# Side-chain replacements in a nanobody against a BrnT family toxin

The target is a BrnT family toxin from an unclassified member of Candidatus Omnitrophota. Its site is a patch of helices and loops where glutamates sit among exposed hydrophobic side chains.

Target sequence: MNIHAFDWDEKNENHIAEHGVAIFEVEEAILFSRPFYERSREGRYVAYCVTEEGRYLFIVFVIKGSGRIRVISARDMTEKEKHYYKKRKGMK

Starting binder, a nanobody of 125 residues: QVQLVESGGGLVQAGGSLRLSCAASGFTSSIKLMAWFRRAPGKEREFVAAITWRFGLTYYADSVKGRFTISRDHAKNTVSLQMNSLRPEDTAVYYCAAFVKRYGRYDTPEDYSYWGQGTRVTVSA

Predicted starting complex, target first:
Amino acid sequence: MNIHAFDWDEKNENHIAEHGVAIFEVEEAILFSRPFYERSREGRYVAYCVTEEGRYLFIVFVIKGSGRIRVISARDMTEKEKHYYKKRKGMK
Amino acid sequence: QVQLVESGGGLVQAGGSLRLSCAASGFTSSIKLMAWFRRAPGKEREFVAAITWRFGLTYYADSVKGRFTISRDHAKNTVSLQMNSLRPEDTAVYYCAAFVKRYGRYDTPEDYSYWGQGTRVTVSA
């Protein structure tokens, strides 16, 4: 996964703001934290990220082409999702 | 407490360049972003540029893209704004600001907790 650009508008920025997530948190997490990715339904993807500050983020996005994505949602991981992330990272 | 001191303002002719600097001291480990805002006479503060402290991701107002460059120096705890191709409408007091909150918007002055006293930039025709 080679992501280097993001499509933002008021709609998706406001959506992540409902979970207390800022644009720069999402961008830094995807660009610099080495996310673990999974495919989801209907052409969507999930990124499991931990920010520099130690925040566990669950990010849903679609690929728009040429390394560009549109973030659909971003929120804190649930406890179950954190457990899954830690197991995947620890099994390397 | 974070303290911010700007420098580098002055008079310059249109088309010229200036480099602003902002030195941060105090609890600088709390800083998430550093930014420049400006206030022209009779106007509210407007966003100019921001940089994330740890990884250096940058954001610019549309009015300055391609002309201004924000950068930071971890060793000196400074952020700089290189301003090229200056125009008379760039005339303003420029303020350095520090963002320490867990959440907020990088382009919103109310989300920045610490501010410098400002440095005056005047661009003559």

Every structure and binding outcome here is computed, not measured. Residues are numbered sequentially along each chain, without an antibody scheme. Each step makes its replacements in the incumbent, the best design so far, and only an improvement is carried forward.

## K32D + L57T

Is the K32D + L57T variant a stronger binder? No, it is predicted to be far weaker. In the incumbent, Lys32 of CDR1 forms a salt bridge with target Glu53, and Leu57 of CDR2 rests against target Glu27 and Leu31. The variant cannot be placed reliably. Aspartate may repel Glu53 and threonine may cover Leu31 poorly, but their effects cannot be separated.

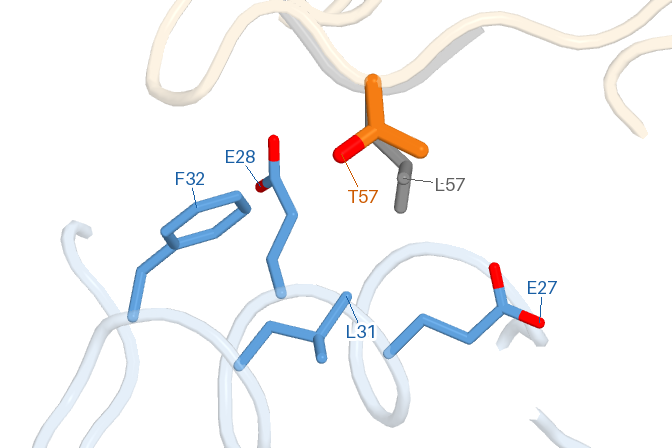
L57T overlaid on the incumbent's pose, with the old side chain gray, the new one orange, and target Glu27, Glu28, Leu31 and Phe32 blue. Only one of the repeated predictions is pictured each time, with dashes for its possible hydrogen bonds; only those that persist from model to model count as bonds in the text.

## T52G + F99D

Should T52G + F99D be avoided? Yes, predicted binding drops sharply. The binder's Thr52 (CDR2) and Phe99 (CDR3) both lie against target Phe24, and Thr52 also hydrogen-bonds to target Glu28. No dependable complex emerges, plausibly because the aromatic ring of Phe24 loses one neighboring side chain and meets a charge in place of the other.

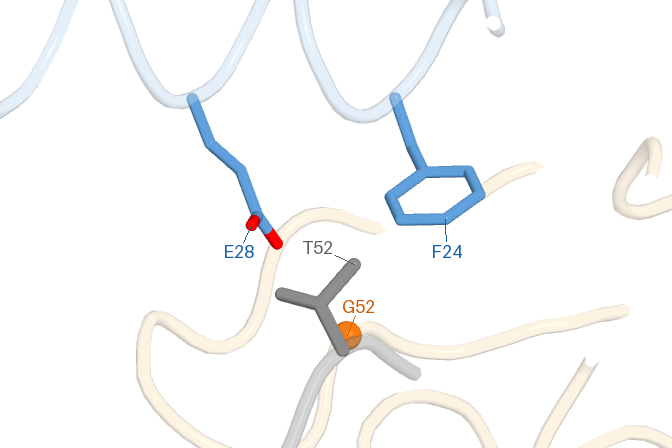
T52G beside target Phe24 and Glu28.

## T52G + R105P

What is T52G + R105P likely to do to binding? It is expected to diminish it greatly. Besides the Thr52 side chain, the binder loses Arg105 of CDR3, which pairs with target Glu13 and hydrogen-bonds to target Asn14. Proline can do neither and may distort the loop, though with the variant's position uncertain, either replacement could be responsible.

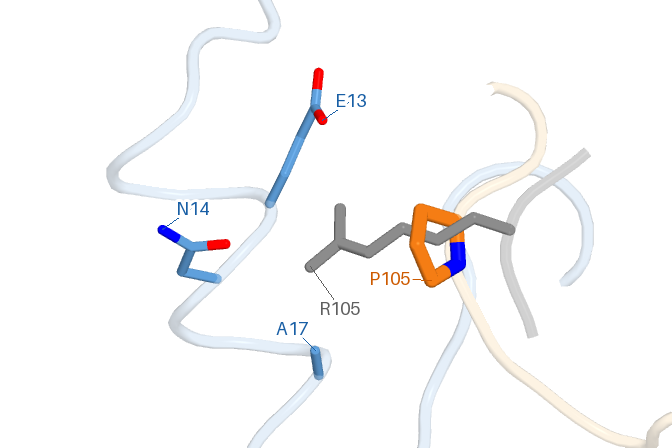
R105P near target Glu13, Asn14 and Ala17.

## L57K

Is this binder improved by L57K? It appears not; modelled binding worsens greatly, and no trustworthy pose remains. Lysine might seem a natural partner for target Glu27, but the leucine it replaces also covers target Leu31. This lone replacement suggests that nonpolar packing matters more here than an opposite charge.

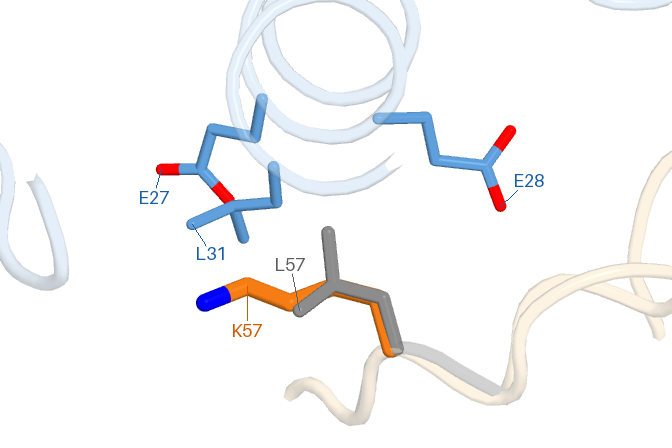
L57K overlaid on the incumbent's pose, with target Glu27, Glu28 and Leu31.

## K32Y + F55W

Is the K32Y + F55W variant going to bind the target worse? Yes, far worse in the prediction. Tyrosine cannot keep the salt bridge from binder Lys32 to target Glu53. Tryptophan may be too bulky where Phe55 of CDR2 fits against target Glu28 and Phe32. Without a settled pose, both explanations remain guesses.

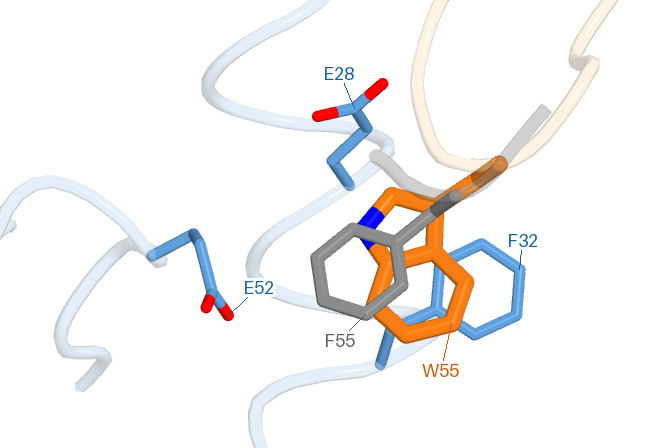
F55W among target Glu28, Phe32 and Glu52.

## F55Y + R105Y

What is the binding verdict on F55Y + R105Y? Unfavorable: much weaker computed binding. One tyrosine adds a hydroxyl to the ring that met target Phe32, and the other removes the charge that paired with target Glu13. Either could explain why the variant finds no clear position. The starting design remains the incumbent.

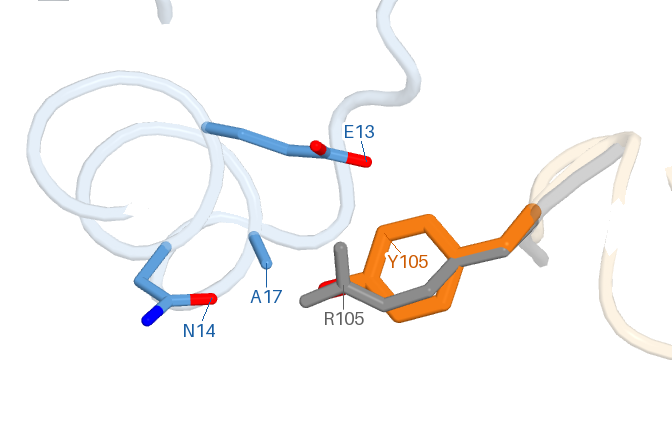
R105Y overlaid on the incumbent's pose, with target Glu13, Asn14 and Ala17.

## D107R

Is the D107R variant a stronger binder? Yes, it is predicted to be stronger. Asp107 of CDR3 has no lasting contact with the target, whereas arginine reaches target Glu13 and forms a salt bridge. A longer side chain of reversed charge probably suits this acidic spot. D107R is carried forward.

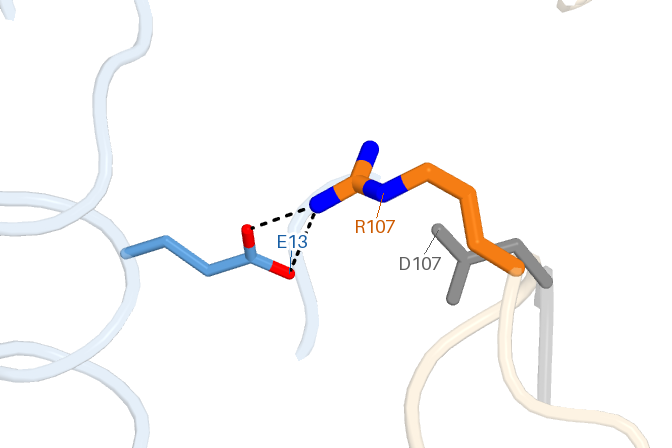
D107R beside target Glu13.

## T52S

Should T52S be avoided? Yes, predicted binding drops steeply. Serine keeps the hydrogen bond to target Glu28 but loses threonine's close packing against that residue and target Phe24. The two side chains differ only by a methyl group, which suggests that the hydrogen bond is not enough without a snug fit.

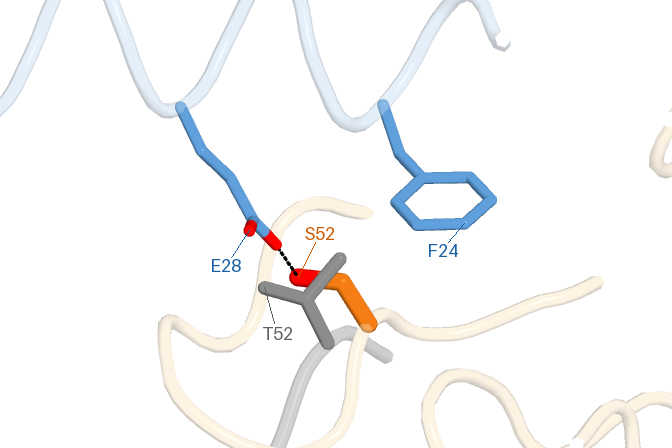
T52S with target Phe24 and Glu28.

## R105I + S113D

What is R105I + S113D likely to do to binding? Diminish it, according to the prediction. Isoleucine still leans on target Glu13 but cannot make arginine's hydrogen bond to target Asn14. Position 113 of CDR3 makes no persistent contact before or after. R105I is thus the likelier cause, although extra negative charge could also hurt near an acidic site.

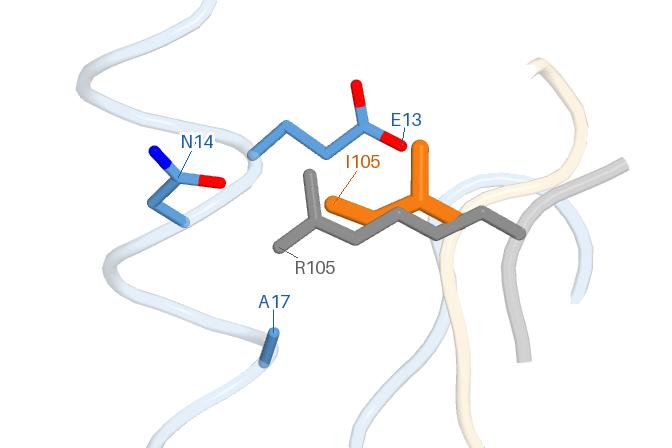
R105I near target Glu13, Asn14 and Ala17.

## K32R + Y103F

Is this binder improved by K32R + Y103F? It appears so; computed binding strengthens. Binder Arg32 keeps lysine's salt bridge to target Glu53, adds one to target Glu25 and lies against target Phe24. In CDR3, Phe103 covers target Ala17, Gly20, Val21 and Ala22 just as tyrosine does.

Elsewhere, binder Arg102 no longer sits near the like-charged target Arg55, and binder Arg105 loses its packing with target Glu13. The new contacts point to arginine's broad charged tip as the main benefit, but neither replacement is tested alone. Both join the incumbent.

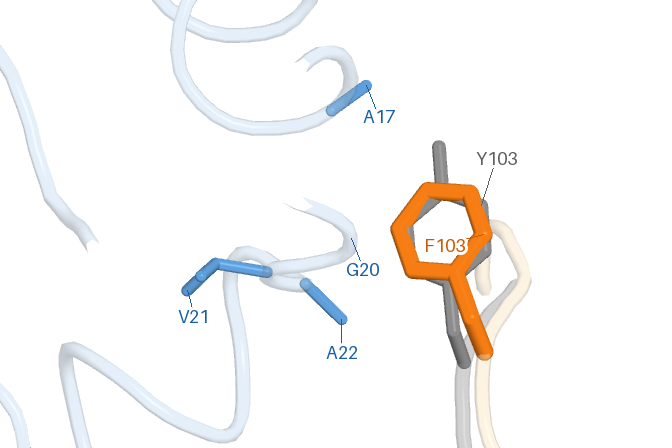
Y103F over target Ala17, Gly20, Val21 and Ala22.

## L33Y + L57K

Is the L33Y + L57K variant going to bind the target worse? Yes, it is expected to bind far worse, with no reliable pose. Leu33 of CDR1 contacts target Phe24, where tyrosine may crowd it, and binder Leu57 contacts target Glu27, Glu28 and Leu31. Since L57K alone harms the starting design, this says little about L33Y.

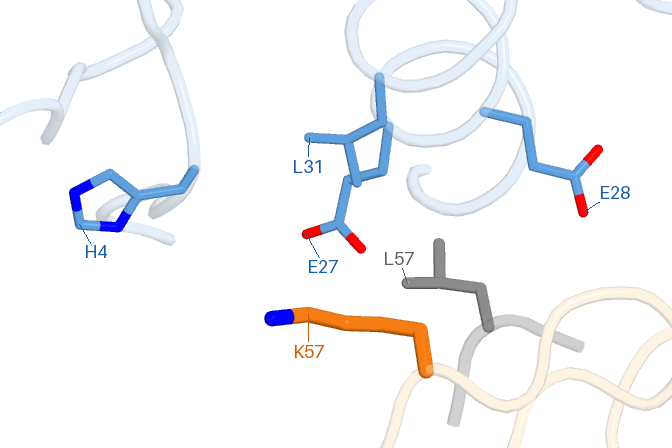
L57K with target His4, Glu27, Glu28 and Leu31.

## T52Y + G104I

What is the binding verdict on T52Y + G104I? Unfavorable: predicted binding is far weaker. Binder Thr52 fits against target Phe24 and Glu28, while Gly104 of CDR3 only grazes target Ala22 and Phe24. Both replacements add bulk around the same ring, so crowding is a reasonable inference, though the variant's pose is too uncertain to confirm it.

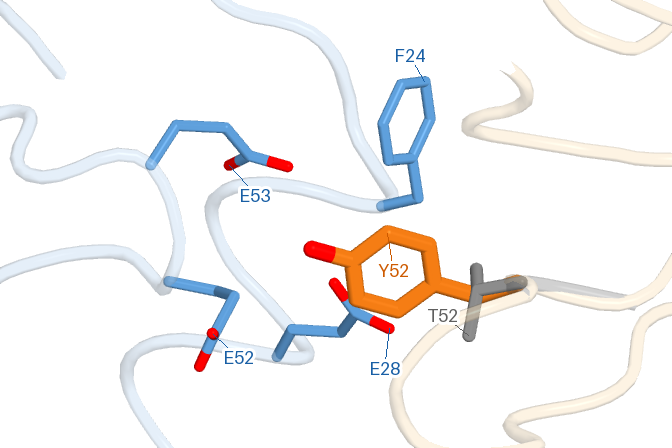
T52Y overlaid on the incumbent's pose, with target Phe24, Glu28, Glu52 and Glu53.

## F103T

Is the F103T variant a stronger binder? No, it is predicted to bind about as well. Threonine gives up the ring's packing with target Ala17, Val21 and Ala22 but still touches Gly20. It gains hydrogen bonds to the target backbone at Gly20 and Ala22 and to target Glu25, which loses its salt bridge with binder Arg32. Gains and losses seem to cancel, and the incumbent keeps Phe103.

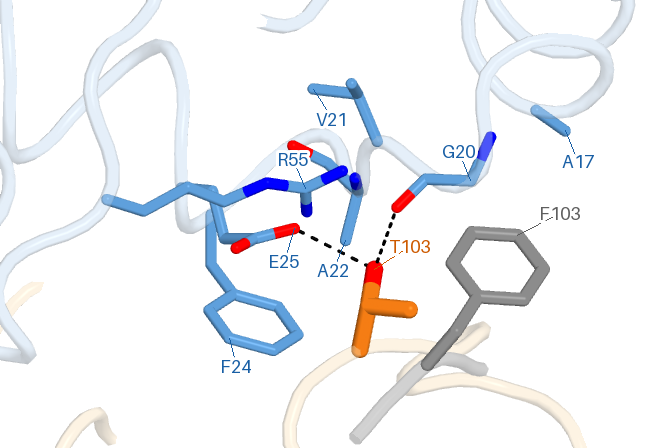
F103T among target Ala17, Gly20, Val21, Ala22 and Glu25.

## R32N

Should R32N be avoided? Yes, modelled binding falls a long way. Short, neutral asparagine holds no stable contact, giving up the salt bridges to target Glu25 and Glu53 along with the packing against target Phe24. This binder position appears to need reach and positive charge.

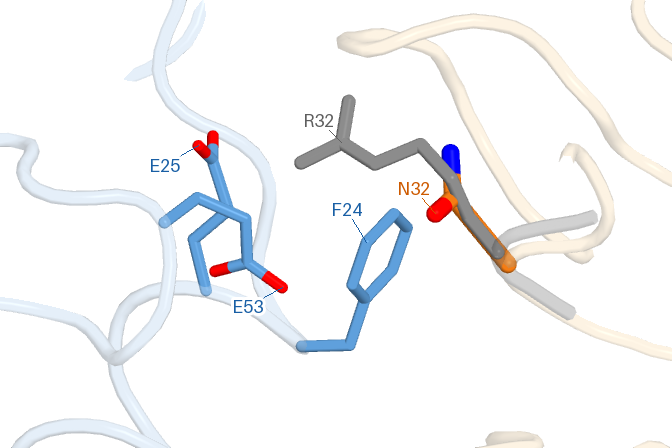
R32N near target Phe24, Glu25 and Glu53.

## F55M + R107H

What is F55M + R107H likely to do to binding? It is expected to enhance it. Binder Met55 meets target Glu28, Phe32 and Glu52 as phenylalanine does, while binder His107 trades the salt bridge with target Glu13 for a hydrogen bond and close packing. Binder Arg105 settles back against Glu13, and binder Arg54 loses its packing with Glu52.

Flexible methionine may fit more comfortably than a ring, or the closer fit around Glu13 may matter, but the contacts do not single out a cause. Both replacements are carried forward.

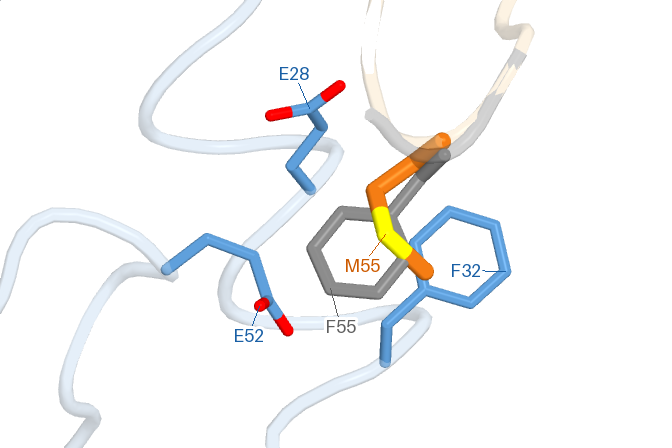
F55M among target Glu28, Phe32 and Glu52.

## R102E + G104N

Is this binder improved by R102E + G104N? It appears not; predicted binding worsens greatly and the pose becomes unreliable. In CDR3, Arg102 only brushes target Glu25, and Gly104 skims target Ala22 and Phe24, so lost contacts explain little. Glutamate may be repelled by Glu25, or asparagine may not fit where the loop has glycine.

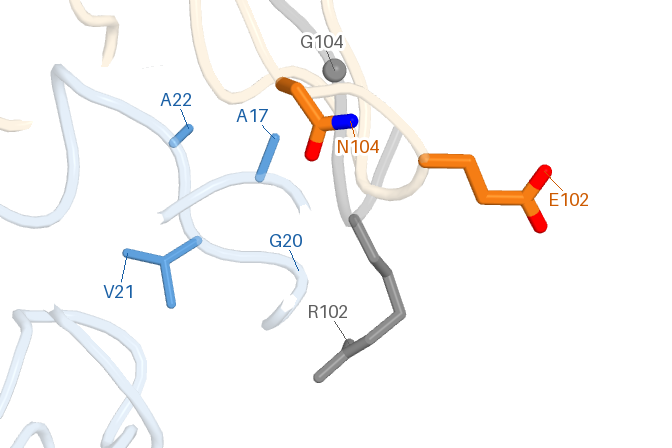
G104N and R102E with target Ala17, Gly20, Val21 and Ala22.

## L57K

Is the L57K variant of the present incumbent going to bind the target worse? Yes, it is predicted to bind worse. This time a pose holds: lysine forms a salt bridge with target Glu27 and still touches target Leu31, but loses leucine's packing against target Glu27 and Glu28. Binder Arg54 regains contact with target Glu52. Even with the charges paired, the exchange apparently costs more than it returns, and Leu57 stays.

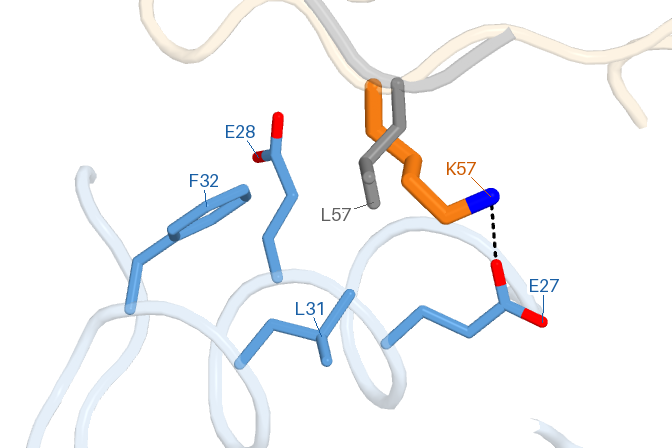
L57K beside target Glu27, Glu28, Leu31 and Phe32.

## K32R + F55M + Y103F + D107H

The best design carries these four replacements. It has a confidently modelled interface and is predicted to bind far better than the starting nanobody.

Final sequence: QVQLVESGGGLVQAGGSLRLSCAASGFTSSIRLMAWFRRAPGKEREFVAAITWRMGLTYYADSVKGRFTISRDHAKNTVSLQMNSLRPEDTAVYYCAAFVKRFGRYHTPEDYSYWGQGTRVTVSA

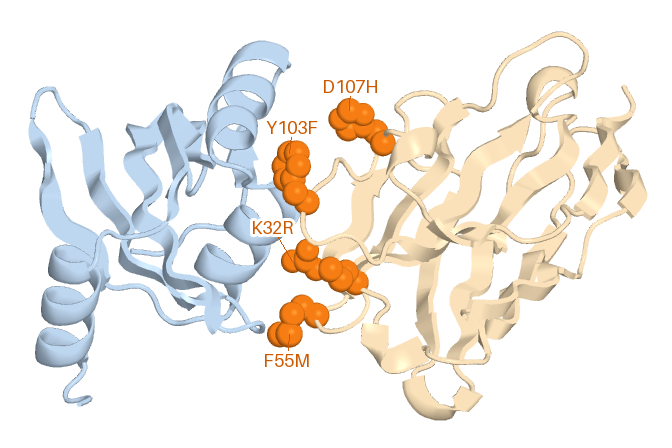
The final complex, with the target pale blue, the binder pale orange, and side chains that differ from the start as orange spheres.

The predictions favor a binder that closely surrounds target Phe24, here with Arg32, Leu33, Thr52, Tyr59 and Phe99. Binder position 52 does best with threonine, which combines packing with a hydrogen bond to target Glu28. Position 32 favors a long, positive side chain that reaches target Glu25 and Glu53. Near target Leu31 and Phe32, the preference is for nonpolar side chains, with leucine at binder position 57 and methionine at 55 in the best combination.

In CDR3, the predictions favor hydrogen-bond donors such as Arg105 and His107 facing target Glu13 and Asn14. Binder position 103 is more tolerant, accepting either a ring that covers the target loop or a threonine that hydrogen-bonds to it.

The clearest things to avoid in the binder are trimming Thr52, putting a short neutral residue at 32, and putting lysine at 57. New acidic residues and extra bulk near target Phe24 also fare badly, though only paired replacements test them. Acidic as this site is, positive charge seems to help predicted binding only where it does not sacrifice close packing.